Nanobody design against 5-carboxymethyl-2-hydroxymuconate Delta-isomerase from Streptomyces

Target sequence: MPHLVLEYSGNVRDSFDPTAVLAEVHTALTTAGGFRPQDFKSRAVRLDTYAVGDGSREQSFANLDVRTFAGKSPETKAALAEAALAVLTRAFAQTMSETSCDVSVQVTELDRASYARARSEHA

Starting nanobody, numbered sequentially along the chain: QVQLVETGGGLVQAGGSLRLSCAASGNTFSIFQSGWFRQAPGKQRELVAAITNNGDIWYADSVKGRFTISRDNTKGSVYLQMNSLKPEDTAVYYCAALVRIGLGIYQAYWGRGTQVTVSS

Co-folded model of the target and the binder:
Amino acid sequence: MPHLVLEYSGNVRDSFDPTAVLAEVHTALTTAGGFRPQDFKSRAVRLDTYAVGDGSREQSFANLDVRTFAGKSPETKAALAEAALAVLTRAFAQTMSETSCDVSVQVTELDRASYARARSEHA
Amino acid sequence: QVQLVETGGGLVQAGGSLRLSCAASGNTFSIFQSGWFRQAPGKQRELVAAITNNGDIWYADSVKGRFTISRDNTKGSVYLQMNSLKPEDTAVYYCAALVRIGLGIYQAYWGRGTQVTVSS
Repeated sequence: MPHLVLEYSGNVRDSFDPTAVLAEVHTALTTAGGFRPQDFKSRAVRLDTYAVGDGSREQSFANLDVRTFAGKSPETKAALAEAALAVLTRAFAQTMSETSCDVSVQVTELDRASYARARSEHA
Repeated sequence: QVQLVETGGGLVQAGGSLRLSCAASGNTFSIFQSGWFRQAPGKQRELVAAITNNGDIWYADSVKGRFTISRDNTKGSVYLQMNSLKPEDTAVYYCAALVRIGLGIYQAYWGRGTQVTVSS
């Protein structure tokens, strides 16, 4: 089930392949959270419109939202967030070293009763 | 707070080796991830290698197979073994740490840097 949303301000200085970053995140979360690799649906969005703080100085940010079903322990959720954070801090390392940059990961729990999914398979 | 001090830089001929050390002091047990950056004159700073507190390791493509990062978990010290050095490896090398400073909150710290010069 997990859906991942990586969003980052367009002023980041790093040059990376977003697909490669998401693949590294999938690996980190699989180890920490017991997800199956085939279950991830992930996207990365570079933001053209954003605001950070009071706007008095240039800042950047990156945020990863890990959307997963409720029921994980607090310890498991912390381990997921830290594992993904290690990937993001490497991916945004240049921005973090050269600018004021905030990199964050959150685990958002969903209620199974409010989730619906349909699949197709085409040969 | 964490303080980081690099040693081991210097002048070396191309093809040679150097070993950089990063001594950490202060609340070193809160270090979550450590790494080495470098900055050549006129270029942007780049991450060279990183290691997490659980031993996961990453290298930039430009140094894979030549550089090895390691960590002494008991001391919190971090090392960079640099083999087969090339003139393009000439840079100031900085040790960096990502330190847990609160619940879910991390802060990056950097050392002062050590110069590595590789002559042809």

All structures and binding outcomes described here come from computation, and none has been measured.

Step 1. F32L comes out ahead of the starting design in the prediction and becomes the reference. In CDR1, the phenylalanine lies against target E82 and A86, whereas leucine touches only E82. Binder Q33 gains a hydrogen bond to the backbone of target A86, and binder L98 reaches target L85. The smaller side chain may let its neighbors settle closer to the helix.

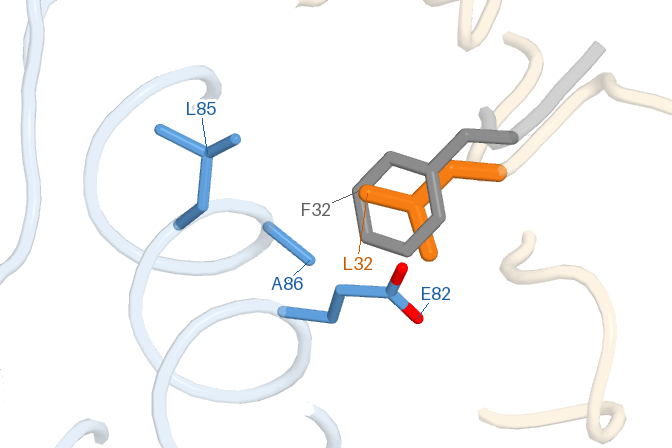
F32L beside target E82, L85 and A86, with the old side chain in gray, the new one in orange and target residues in blue. In every panel, a dashed line is a polar contact in that particular model; the discussion ignores those that don't recur across predictions.

Step 2. T52L/L98M underperforms in silico and is dropped. Leucine at CDR2 position 52 rests on target A86, which threonine only grazes. Methionine at CDR3 position 98 keeps target T89 but trades L85 for M96. Binder Q33 loses its packing and hydrogen bond with target A86, along with its hydrogen bond to R90. That disruption may outweigh the new hydrophobic contacts, though either edit could be responsible.

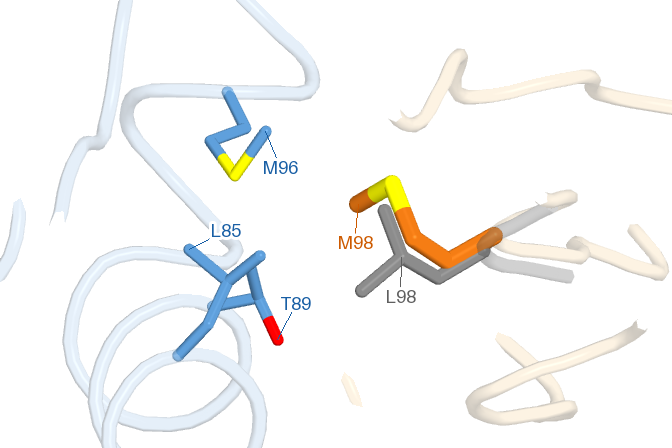
L98M with target L85, T89 and M96.

Step 3. The calculation favors S30G, and the edit is carried forward. Neither serine nor glycine at this CDR1 position makes lasting contact with the target, but binder L32 now reaches target L85. Glycine allows backbone angles that other residues resist, so it may help the loop present L32.

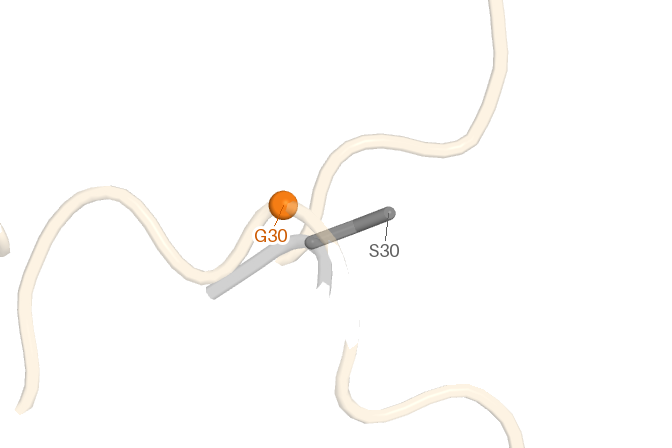
S30G, with no target residue near enough to be drawn.

Step 4. Q33F/L98P/Y106H is predicted to be very harmful, and the reference stays. The variant cannot be placed on the target with confidence. In the reference, binder Q33 hydrogen-bonds to target A86, T89 and R90, binder L98 covers L85 and T89, and binder Y106 in CDR3 engages E82 and L85. Phenylalanine cannot form glutamine's side-chain hydrogen bonds, proline constrains the backbone, and histidine offers less hydrophobic surface than tyrosine. Any of these could contribute.

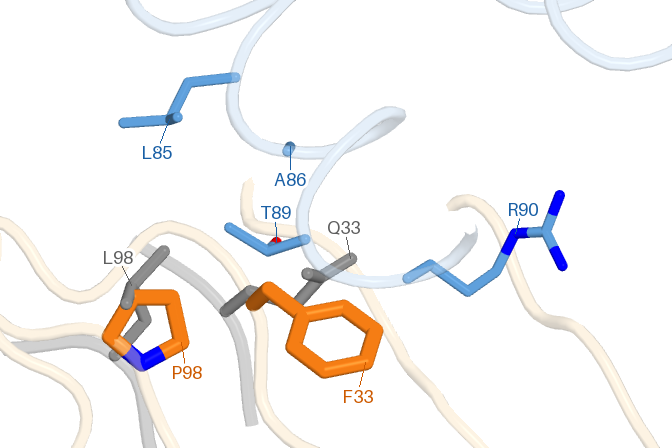
Q33F and L98P with target L85, A86, T89 and R90.

Step 5. L32M/L98I comes out behind in the prediction and is not kept. Methionine adds target A86 to the E82 and L85 contacts of leucine 32, while isoleucine 98 holds T89 but leaves L85. Binder Q33 loses its hydrogen bond to the target's A86 backbone and its packing against R90. As in step 2, the poorer result accompanies a disturbed Q33 and a lost contact at position 98, without either edit being isolated.

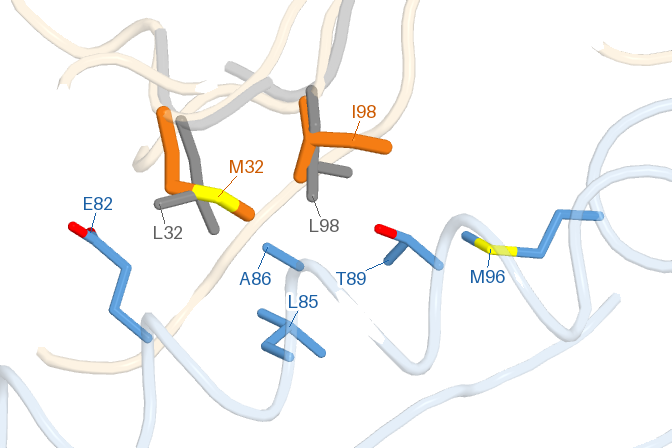
L32M and L98I with target E82, L85, A86, T89 and M96.

Step 6. N54I/Y106F/A108I outperforms the reference in silico and replaces it. CDR2 position 54 stays clear of the target. Phenylalanine 106 gives up tyrosine's hydrogen bond to target E82 but still lies against E82 and L85. In CDR3, isoleucine 108 packs against target M96, which alanine hardly reaches. Binder Q44 gains target E98, while binder L32 loses L85 and binder W110 loses M96. A more hydrophobic CDR3 plausibly suits the target's leucine and methionine, but this step cannot divide the credit.

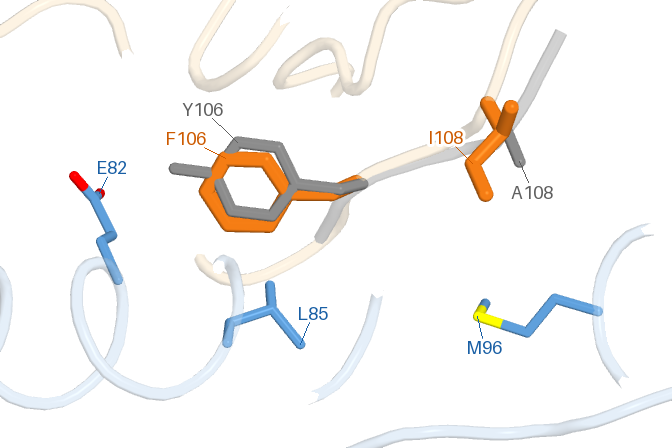
Y106F and A108I with target E82, L85 and M96.

Step 7. Q33T is strongly disfavored by the calculation, so glutamine stays. Glutamine hydrogen-bonds to the target's A86 backbone, T89 and R90, and also packs against A86 and R90. Threonine merely brushes A86, and binder A50 loses target R90 as well. Although threonine is polar, it appears too short to stand in for an amide that can both donate and accept hydrogen bonds.

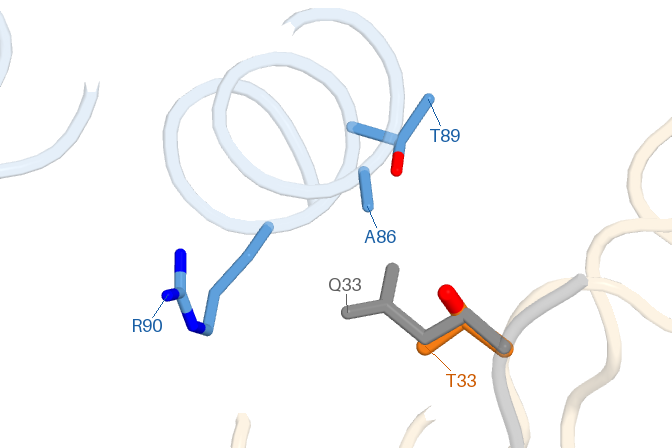
Q33T with target A86, T89 and R90.

Step 8. L32E/W58M/F106Y falls far behind in the prediction and is discarded. No reliable bound arrangement emerges. Glutamate 32 would put a negative charge where leucine meets target E82, and methionine 58 removes the broad CDR2 ring that lies against target R90. Tyrosine 106 returns a hydroxyl to the ring beside target E82 and L85. Charge repulsion and lost ring packing are both plausible causes.

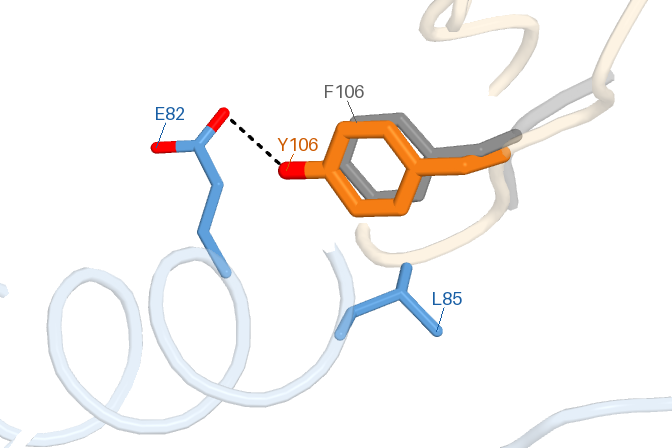
F106Y with target E82 and L85.

Step 9. F106Y alone underperforms in silico, and phenylalanine is retained. Tyrosine keeps the packing against target E82 and L85 and restores the hydrogen bond to E82. Binder I108 gains target T89, while binder Q44 loses target E98. The hydrogen bond may not repay the cost of taking the hydroxyl and carboxylate out of water. This comparison supports a share of the credit for Y106F in step 6.

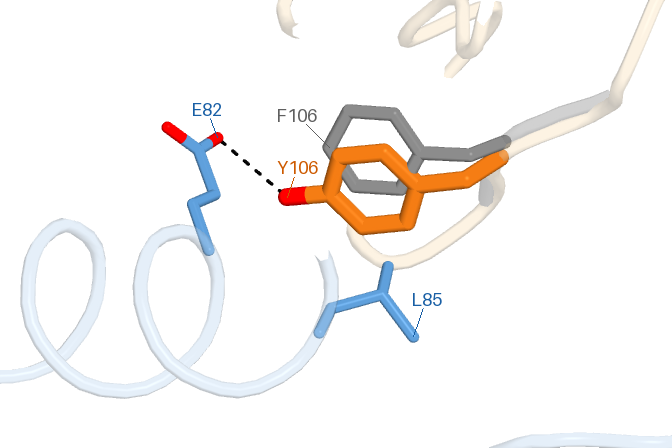
F106Y beside target E82 and L85.

Step 10. With F106K, the design underperforms badly in silico and is set aside. The ring that covers target E82 and L85 is gone, and the model finds no convincing placement for the binder. Lysine could in principle pair with E82, but a flexible, charged chain is probably a poor cover for L85. Binder R100 already supplies a salt bridge to that glutamate.

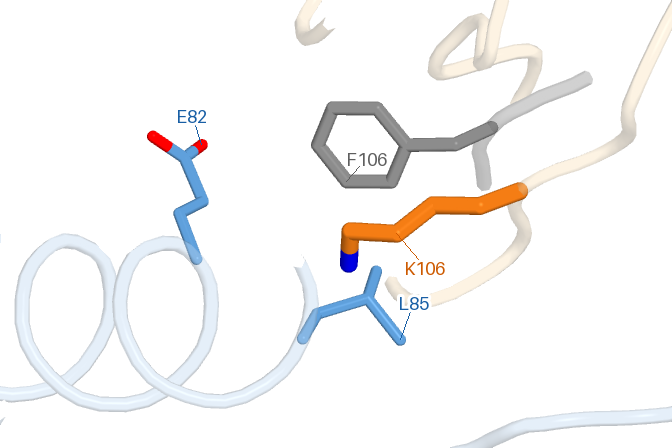
F106K with target E82 and L85.

Step 11. L32V/I108V is predicted to be very harmful, and neither edit is kept. Each shortens a hydrophobic side chain by one carbon. Valine 32 still touches target E82, but valine 108 no longer holds target M96. Binder L98 gains target A86. The loss at M96 suggests that position 108 needs isoleucine's reach, although the change at 32 may matter as much.

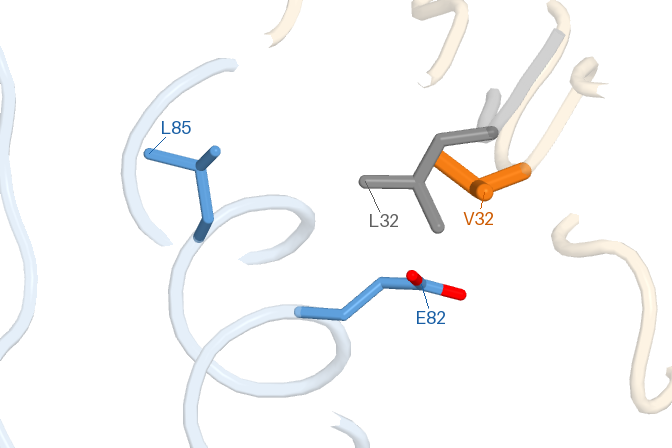
L32V with target E82 and L85.

Step 12. The calculation strongly disfavors Q33R, leaving the reference unchanged. Glutamine's hydrogen bonds to target A86, T89 and R90 give way to an uncertain binding position. Arginine is longer, cannot accept hydrogen bonds through its side chain, and would bring a positive charge close to target R90. Together with step 7, this suggests that the site needs glutamine's particular length and neutral amide.

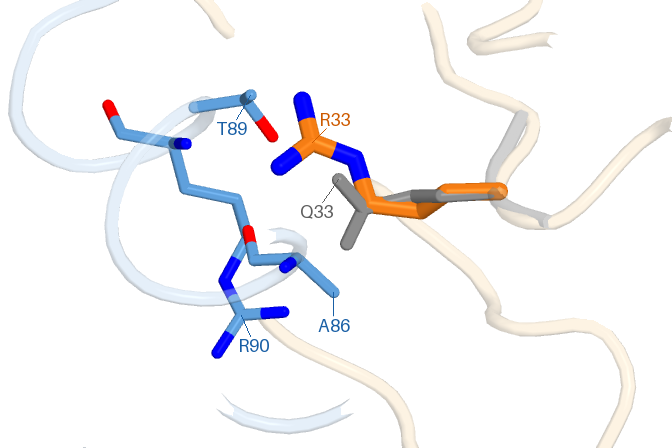
Q33R laid onto the earlier design's pose, with target A86, T89 and R90.

Step 13. L32F comes out far behind in the prediction, so leucine remains. The ring keeps target E82 and adds A86, while binder Q44 loses target E98 at the other end of the interface. The bulkier residue may shift how the nanobody sits, though these small contact changes do not account for so large a drop. The preference for leucine agrees with step 1.

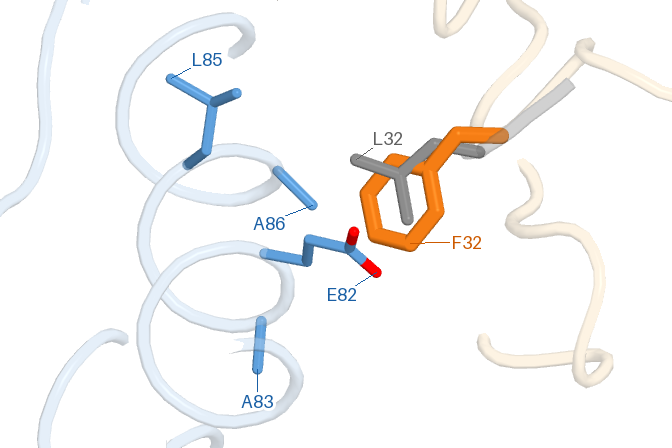
L32F with target E82, A83, L85 and A86.

Step 14. F29S/I105E is predicted to be helpful and gives the new reference. Neither CDR1 position 29 nor CDR3 position 105 has steady contact with the target, before or after, so contacts do not explain the gain. Both edits replace a hydrophobic side chain with a polar one, which may suit loop positions facing water. Their separate effects are unknown.

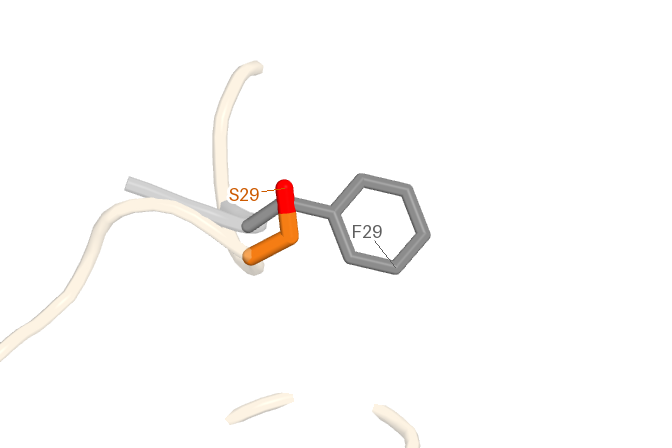
F29S, with no target residue close enough to show.

Step 15. L32F/I54N underperforms by a wide margin in silico and is not adopted. Phenylalanine 32, like leucine, touches only target E82 this time, and position 54 remains out of contact. Binder L47 in the framework loses target A93. Since L32F alone produces a large drop in step 13, this result says little about position 54.

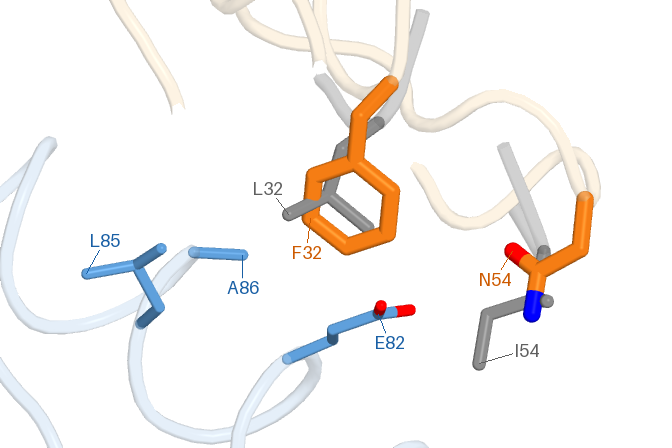
L32F and I54N with target E82, L85 and A86.

Step 16. L103I is predicted to be harmless, coming out about level with the reference, which keeps its leucine. Neither side chain at this CDR3 position makes lasting contact with the target. Exchanging two hydrophobic residues of equal size there would be expected to change little.

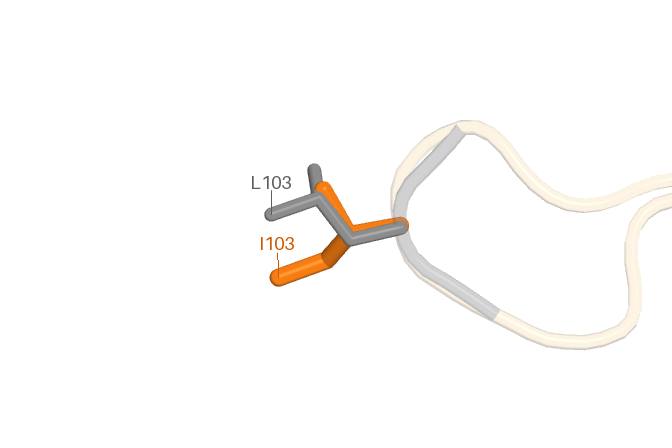
L103I, with no target residue within drawing distance.

Step 17. L32I/A50P/T52D is heavily disfavored by the calculation and is dropped. Isoleucine 32 loses target E82. In CDR2, proline 50 keeps alanine's contact with target R90, while aspartate 52 loses threonine's faint touch on A86 and R90. Binder Q33 loses its packing on target A86 and its hydrogen bonds to A86 and T89. Binder R45 gains a backbone hydrogen bond to target Q94, and binder L98 reaches A86, but these apparently do not compensate. No single edit can be blamed.

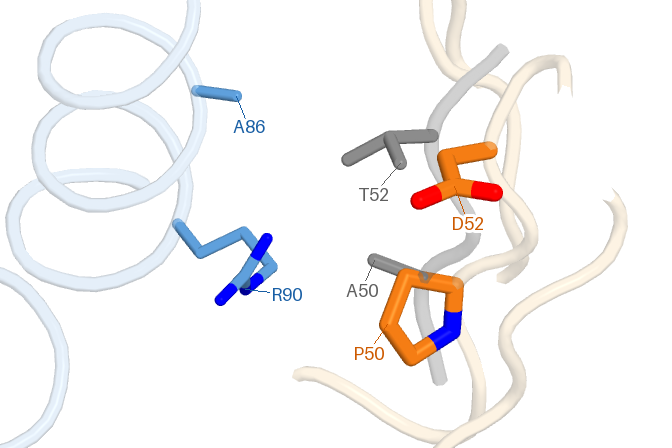
A50P and T52D with target A86 and R90.

The best design is the reference from step 14, carrying F29S/S30G/F32L/N54I/I105E/Y106F/A108I. It comes out far ahead of the start in the prediction, and its interface is modelled with confidence.

Final sequence: QVQLVETGGGLVQAGGSLRLSCAASGNTSGILQSGWFRQAPGKQRELVAAITNIGDIWYADSVKGRFTISRDNTKGSVYLQMNSLKPEDTAVYYCAALVRIGLGEFQIYWGRGTQVTVSS

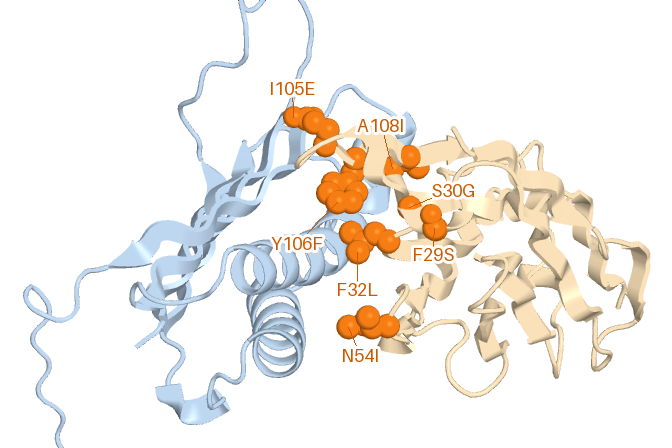
The whole final complex, with the target in pale blue, the binder in pale orange and side chains that differ from the start as orange spheres.

The predictions favor a binder that covers the target's helical surface from E82 to E98 with hydrophobic side chains around a well-placed polar anchor. That anchor is binder Q33, whose amide serves target A86, T89 and R90. Threonine and arginine are both strongly disfavored in its place, and combinations that disturb its hydrogen bonds also come out behind.

At target E82 and L85, the calculation prefers leucine over phenylalanine at binder position 32, and phenylalanine over tyrosine or lysine at 106, with binder R100 providing the salt bridge to E82. Binder L98 covers target L85 and T89, and binder I108 reaches target M96, although edits at these two positions are tested only in combination.

The remaining contacts come from residues kept from the start. Binder L47, A50 and W58 surround target R90, binder F37 and L47 meet A93, binder Q44 hydrogen-bonds to Q94, and binder W110 rests on S97. Away from the interface, the predictions favor glycine at binder position 30 and the polar pair S29 and E105. They argue against replacing Q33, placing an aromatic ring at 32, or giving up the nonpolar ring at 106 for an extra hydrogen bond or charge.